Target, the DUF6894 family protein from Devosia (possibly one domain of it): MSVFYFDVVQNGDLEIDHVGIECRNIEHAQAEAQRAAMEMAMELGASELVLKIVVADQNYRQVLWLTIMIASGEIQPLAETRH

Starting design, an antibody Fv with its heavy and light chains each numbered sequentially: VH: QVQLQQSDAELVKPGASVKISCKASGYTDPRDYMHWVKQKPEQGLEWIGYIDVYDGIAKYNEKFKGKATLTADKSSSTAYMQLNSLTSEDSAVYFCKMTVGDYWGQGTTLTVSS VL: DIVMTQSQKFMSTSLGNRVSVTCKASQNVGKKLAWFQQKPGQSPKTLIYSASKRASGVPDRFTGSGSGTDFTLTINNVQSEDLAEYFCQQSKNLPRTFGGGTKLEIK

This is the structural model for those sequences.
């Protein structure tokens, strides 16, 4: 078990994690980052989003990152001519 | 302290292209994004887009797609914005802004004169 | 796009007074709102991020409040160096958008 820090970059805005989360290993920290990113995206409810999490170990060495991107748009029905 | 140094003012003709540079120290942090902002005296500020200097992935305001192209050279810690098909509406001051440390460049004035 | 509206373009006050600059978002932006100060002839500078958190080196007479759609930058004990234009910006959705700005004059 060791503490990992999860810095968040949301649409180009950085928020540094000063608290951290205890994880069994780096694989557990990666799973926590994925879960946190999905929860944050749902809570924001944005139709356009770029969310990046950078994970650091207890020595503040950056060990992994992940990015979630959301984009959406409406598809206008094309006018069709039937014969 | 990080300083963002932008390239010098440009005077160009309509239809031309220009490439504005923004040099920073230390683009090795994966949290660093470089934003670009347009300011016209009486129209305020517009966000153009950003580039993730670490991996080169850029995101654009739809208004500036096709107008602006963002690139970065990690080895020289320099971000670039190319503006194409210039018109008088592109005359403005352009700023770069870094995510880490919240630093702004000094601005680059672009004048498009017929 | 989320439209950010600063209803007052100009404000005038005296040294030592308290002023409030308002900003309204067309959609809920939570706390993803920043305030910038731009002095004449200079680049913008971040005052407040996350609606209420002061950036490093910003005097505590600057306070930000609000969430959702209605936000306020309050400047207590206005000083002569506070002569500037103030902008809000949301970062919840792309494109990131700025308010139109509020110019503060000091009598």

The structures and the binding outcomes here were all computed, not measured, so every effect on binding is a prediction.

## Heavy R31S, Y33F, T99M and light R96Q

The first mutant combined four replacements. In the starting design, heavy Arg31 (CDR-H1) packed against the target's Asp7, Leu14 and Val54 and formed a salt bridge with Asp7. Heavy Tyr33 (CDR-H1) packed on target Val9, Gly12 and Lys52. Heavy Thr99 (CDR-H3) hydrogen-bonded through its side chain to the backbone of Gly12 and lay against Leu14. Light Arg96 (CDR-L3) hydrogen-bonded to the backbone of Asn11 and paired with Asp13.

With these four replacements, the binder was predicted to grip the target about the same, so the starting design stayed the best design so far. Ser31 kept only the Val54 contact, and Met99 made slight contact with Gly12 and Asp13. Phe33 kept all of its predecessor's packing, and Gln96 kept the bond to Asn11's backbone. The contacts don't show why losing two salt bridges cost so little, and the four effects can't be separated.

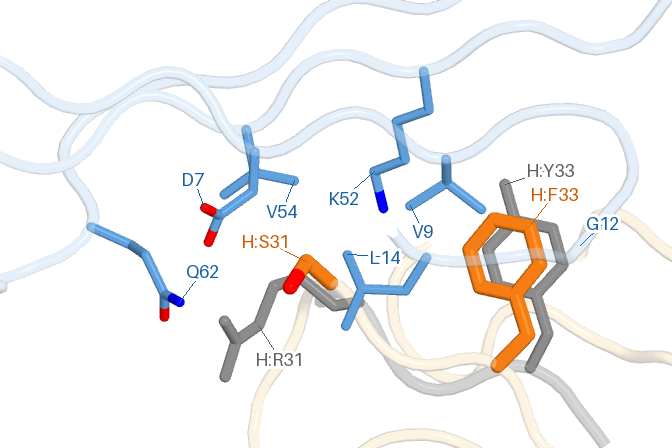
Heavy R31S and Y33F near target residues Asp7, Val9, Gly12, Leu14, Lys52, Val54 and Gln62, with the old side chains in gray, the new ones in orange and the target's in blue. The close-ups each come from a single predicted structure, whose polar contacts are dashed; the text goes by what most predictions agree on, which may be fewer bonds.

## Heavy D55E

Heavy Asp55, in CDR-H2, made only slight contact with the target's Lys52 and Trp65. This replacement kept the negative charge but lengthened the side chain.

Benchmarked against the best design so far, the D55E mutant was predicted to rank higher for binding, and it was carried forward. Glu55 formed a salt bridge with Lys52, packed on Trp65 and hydrogen-bonded to Thr67, while heavy Tyr33 lost its packing on Lys52. The extra length probably let the acid reach partners that Asp55 could not.

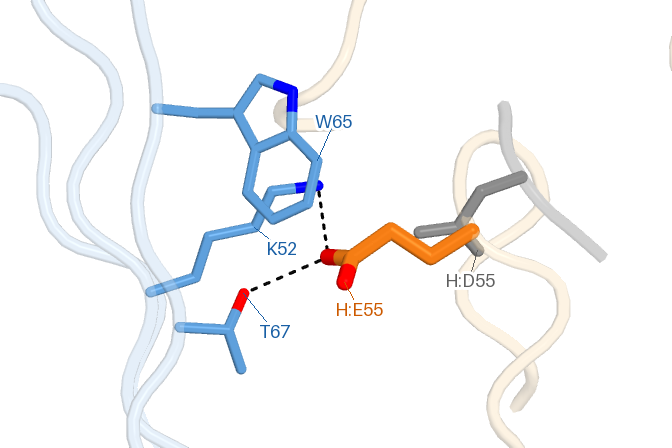
Heavy D55E beside target residues Lys52, Trp65 and Thr67.

## Heavy D52R

Heavy Asp52, also in CDR-H2, formed a salt bridge with the target's Lys52. Arginine reversed the charge at that position.

For the D52R mutant, binding was expected to be far weaker than that of the best design so far, which was kept. The model gave no reliable placement for the mutant, so its new contacts can't be read. A likely reason is repulsion, since Arg52 would have set a positive charge near the target's lysine.

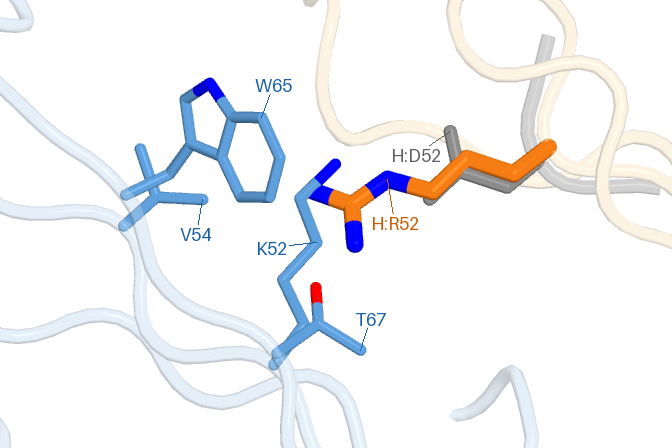
Heavy D52R, laid onto the earlier design's pose, near target residues Lys52, Val54, Trp65 and Thr67.

## Light R96G

In the best design so far, light Arg96 (CDR-L3) used its side chain to hydrogen-bond to the backbone of the target's Asn11. Glycine took that side chain away.

Swapping in R96G was predicted to leave a far weaker binder, and the mutant was dropped. Its position on the target could not be modelled with confidence. Glycine has no side chain with which to replace the lost hydrogen bond, which may be why the prediction fell so far.

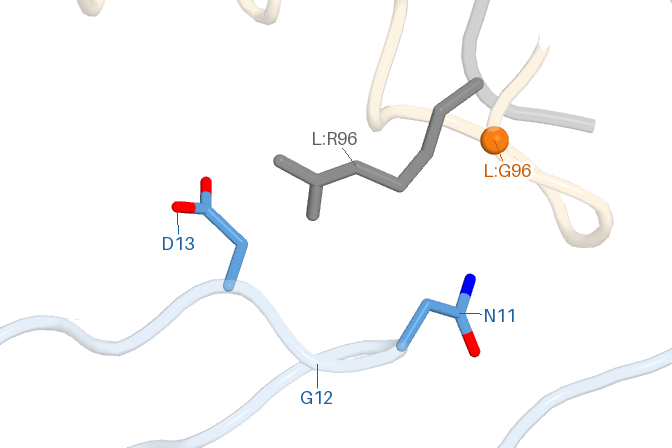
Light R96G near target residues Asn11, Gly12 and Asp13.

## Heavy T99E

Heavy Thr99, in CDR-H3, still hydrogen-bonded through its side chain to Gly12's backbone and packed on the target's Leu14. Glutamate was longer and negatively charged.

According to the prediction, T99E made the binder far worse at holding the target, and the best design so far was unchanged. No dependable pose emerged. A long, strongly polar side chain was perhaps a poor match for a spot beside a greasy leucine.

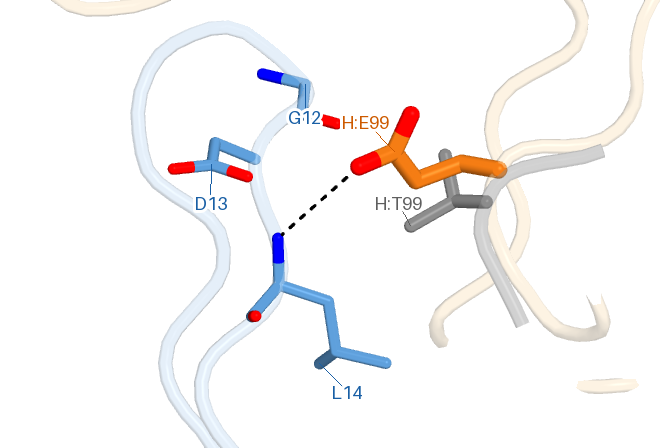
Heavy T99E near target residues Gly12, Asp13 and Leu14.

## Heavy K59Q

Heavy Lys59, in CDR-H2, formed a salt bridge with the target's Glu48 and packed on Val50. Glutamine was polar but uncharged.

With K59Q, the binder was predicted to grip the target about the same, and the replacement was not carried forward. Gln59 still packed on Val50 but, lacking a charge, could not keep the salt bridge. That ion pair may have contributed little to the predicted binding.

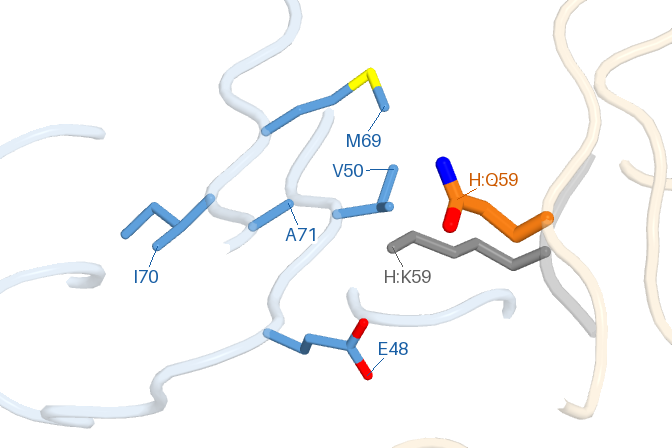
Heavy K59Q near target residues Glu48, Val50, Met69, Ile70 and Ala71.

## Heavy D52Q

This mutant returned to heavy Asp52 and its salt bridge with the target's Lys52. Here the charge was removed rather than reversed.

Benchmarked against the best design so far, the D52Q mutant was predicted to rank far lower for binding, and it was set aside. Once more, the model offered no trustworthy arrangement. Neutral glutamine could not form a salt bridge with Lys52, and with D52R also far worse, a negative charge here appeared important.

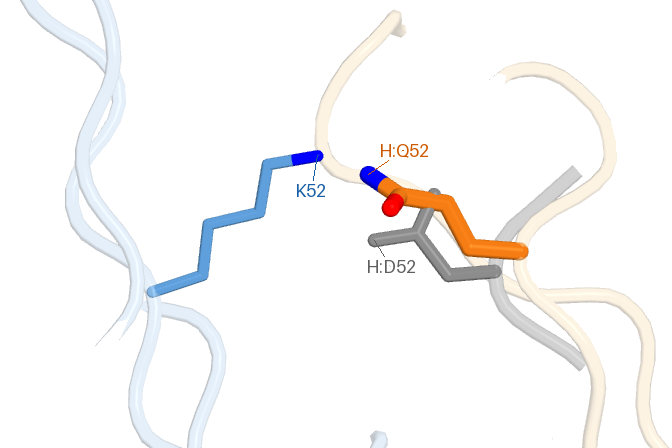
Heavy D52Q, laid onto the earlier design's pose, near target residue Lys52.

## Light R96D

Light Arg96 was tested again, with its hydrogen bond to Asn11's backbone still in place. Aspartate was shorter and carried the opposite charge.

For the R96D mutant, binding was expected to be weaker than that of the best design so far, which stood. Asp96 made only marginal contact with Asn11, and the hydrogen bond was gone. Losing that bond is a plausible reason, since Gln96 had kept it in the first mutant, which held level.

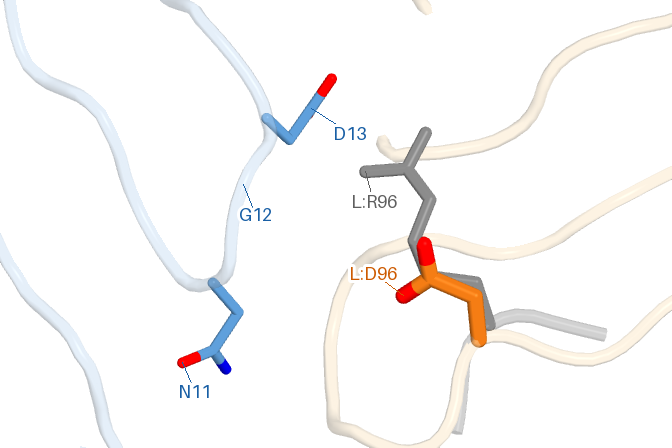
Light R96D near target residues Asn11, Gly12 and Asp13.

## Heavy Y33K

Heavy Tyr33, in CDR-H1, packed its ring on the target's Val9 and Gly12. Lysine exchanged the ring for a flexible, positively charged chain.

Swapping in Y33K was predicted to leave a far weaker binder, and the mutant went no further. The model could not settle on a binding pose. Losing the aromatic surface probably hurt, given that Phe33 had kept its packing in the first mutant.

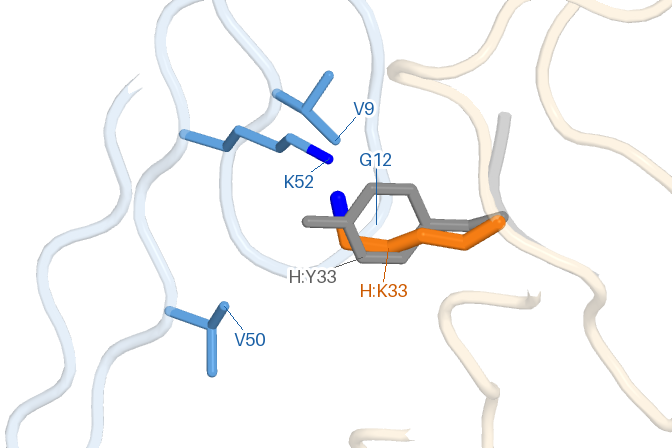
Heavy Y33K, laid onto the earlier design's pose, near target residues Val9, Gly12, Val50 and Lys52.

## Light S91Y

Light Ser91, in CDR-L3, hydrogen-bonded to the target's Asp13. Tyrosine was far bulkier.

According to the prediction, S91Y made the binder worse at holding the target, so Ser91 was retained. Tyr91 packed on Asp13 without the hydrogen bond. Elsewhere, heavy Thr99 lost its packing on Leu14 and light Arg96 its bond to Asn11's backbone. The added bulk may have disturbed these neighboring contacts.

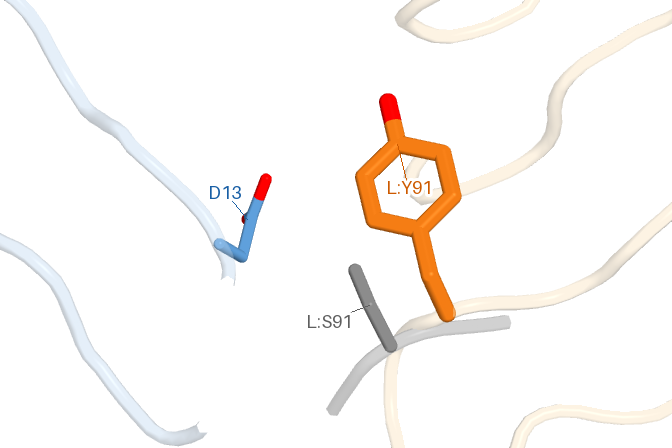
Light S91Y near target residue Asp13.

## Heavy Y33F, Y50H, A58T and light K32R

This mutant made four replacements at once. Heavy Tyr33 packed on the target's Val9 and Gly12, and heavy Tyr50 (CDR-H2) on Asn11 and Gly12. Heavy Ala58 (CDR-H2) had no steady contact with the target. Light Lys32 (CDR-L1) formed a salt bridge with Asp13.

With these replacements, the binder was predicted to grip the target better, and all four were carried forward. Phe33 packed on Val9, Gly12 and Val50, His50 on Asn11 alone, and Thr58 only grazed Met69. Arg32 exchanged the salt bridge for a hydrogen bond and packing with Gln10. Heavy Arg31 gained packing on Val9, while heavy Lys59 gained packing on Met69 and a hydrogen bond to Ile70's backbone. No single replacement can be credited.

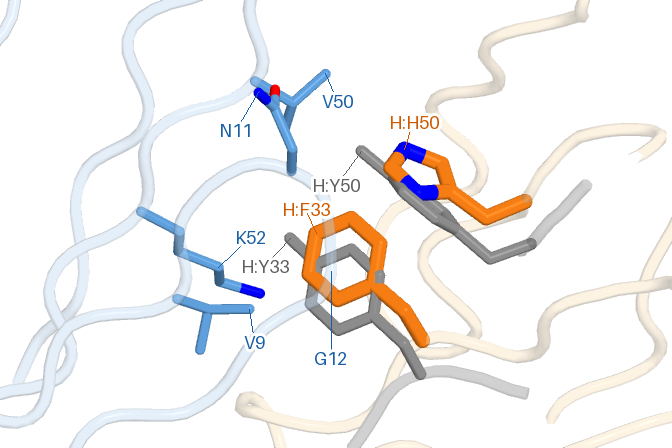
Heavy Y33F and Y50H near target residues Val9, Asn11, Gly12, Val50 and Lys52.

## Light K53R

Light Lys53, in CDR-L2, had no steady contact with the target. Arginine preserved its positive charge.

Benchmarked against the best design so far, the K53R mutant was predicted to rank equally for binding, and the lysine stayed. Arg53 made no steady contact either, which fits the unchanged prediction.

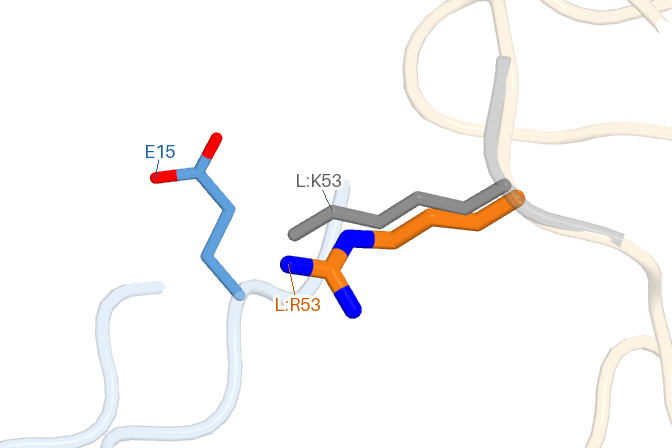
Light K53R near target residue Glu15.

## Heavy D29G

Heavy Asp29, in CDR-H1, hydrogen-bonded to the target's Gln62. Glycine removed the side chain.

For the D29G mutant, binding was expected to be far weaker than that of the best design so far, which remained in place. There was no pose firm enough to interpret. Glycine could not replace the side-chain bond to Gln62, a likely part of the loss.

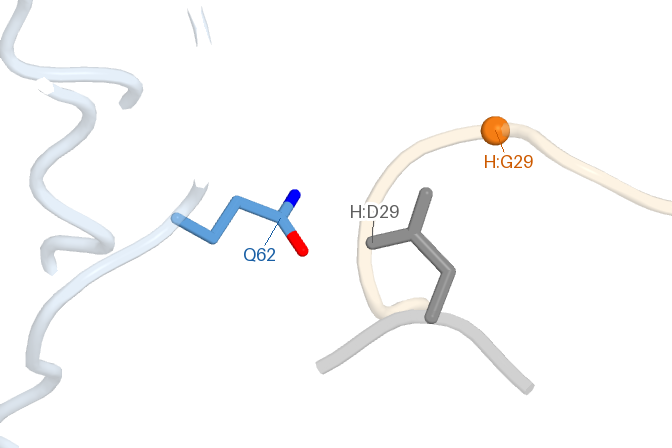
Heavy D29G, laid onto the earlier design's pose, near target residue Gln62.

## Light L94Q

Light Leu94, in CDR-L3, packed on the target's Asn11 and Glu48. Glutamine was similar in size but polar.

Swapping in L94Q was predicted to leave a weaker binder, and it was not kept. Gln94 packed on Asn11 only. Two hydrogen bonds also vanished elsewhere: heavy Lys59's to Ile70's backbone, and the one from light Lys92's backbone to Asn11. The polar side chain may simply have packed less well than leucine.

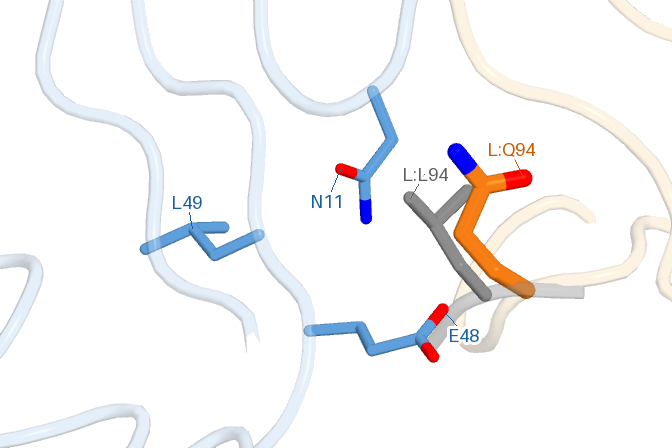
Light L94Q near target residues Asn11, Glu48 and Leu49.

## Heavy T99Q

Heavy Thr99 still held Gly12's backbone and packed on the target's Leu14. Glutamine had nearly the length of the glutamate tried earlier, without its charge.

According to the prediction, T99Q made the binder far worse at holding the target, and Thr99 was retained. Again, no placement could be trusted. Because neutral glutamine also fared far worse, negative charge alone probably doesn't explain the T99E result; length combined with polarity fits both.

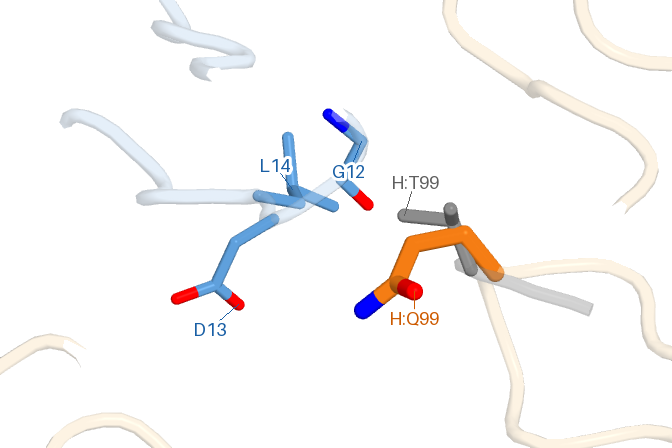
Heavy T99Q near target residues Gly12, Asp13 and Leu14.

## Heavy D102H

Heavy Asp102, in CDR-H3, had no steady contact with the target. Histidine replaced its acidic side chain with an aromatic ring.

With D102H, the binder was predicted to grip the target better, and the replacement was carried forward. His102 made no steady contact either, so the contacts don't explain the gain.

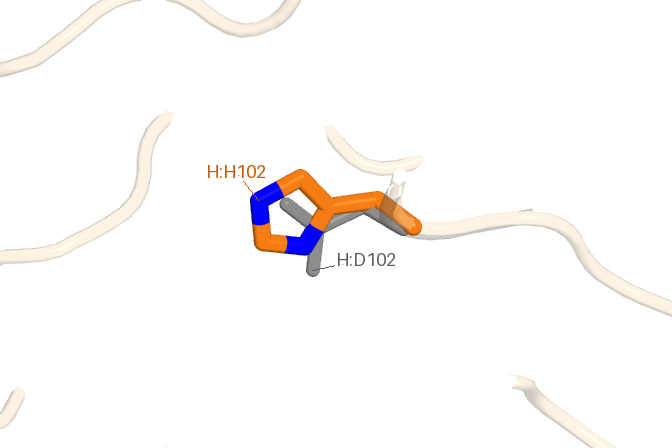
Heavy D102H, with no target residue close enough to be drawn.

## The overall best design

The D102H mutant was the overall best. It carried heavy Y33F, Y50H, D55E, A58T and D102H with light K32R, and was predicted to bind far better than the starting design.

Final design: VH: QVQLQQSDAELVKPGASVKISCKASGYTDPRDFMHWVKQKPEQGLEWIGHIDVYEGITKYNEKFKGKATLTADKSSSTAYMQLNSLTSEDSAVYFCKMTVGHYWGQGTTLTVSS VL: DIVMTQSQKFMSTSLGNRVSVTCKASQNVGKRLAWFQQKPGQSPKTLIYSASKRASGVPDRFTGSGSGTDFTLTINNVQSEDLAEYFCQQSKNLPRTFGGGTKLEIK

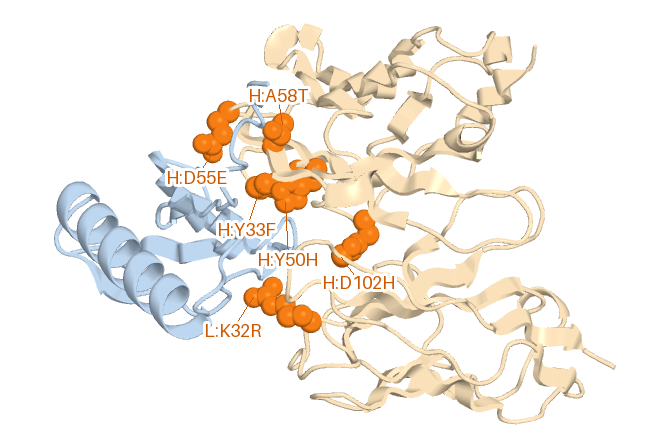
The whole final complex, with the target in pale blue, the binder in pale orange and the side chains that differ from the start as orange spheres.

## What this target wants from a binder

The predictions favored acids facing the target's Lys52: aspartate at heavy 52, where neutral and positive replacements fared far worse, and glutamate at heavy 55, which also reached Trp65 and Thr67. Heavy 29 favored aspartate, bonded to Gln62, over glycine.

Around the target's Asn11–Leu14 stretch, heavy 33 called for an aromatic ring. Phenylalanine appeared only in combined mutants, but lysine alone was far worse. Heavy 99 favored compact threonine over glutamate or glutamine; methionine was tried only in a mixture that held level. Light 96 needed a side chain able to bond to Asn11's backbone: arginine did so, and glutamine did too within that same mixture. Light 91 favored small serine over tyrosine, and light 94 greasy leucine over glutamine.

Some positions gave less certain lessons. Heavy 59 tolerated the loss of its charge when tested, before its later contacts with Met69 and Ile70 appeared. The changes at heavy 50 and 58 and light 32 improved the prediction only as a group with Y33F, and histidine at heavy 102 helped for reasons the contacts don't reveal.

The predictions advised against removing the acid opposite Lys52, placing long polar chains beside Leu14, crowding Asp13 with bulk, or stripping away side chains that bond to Asn11's backbone or Gln62.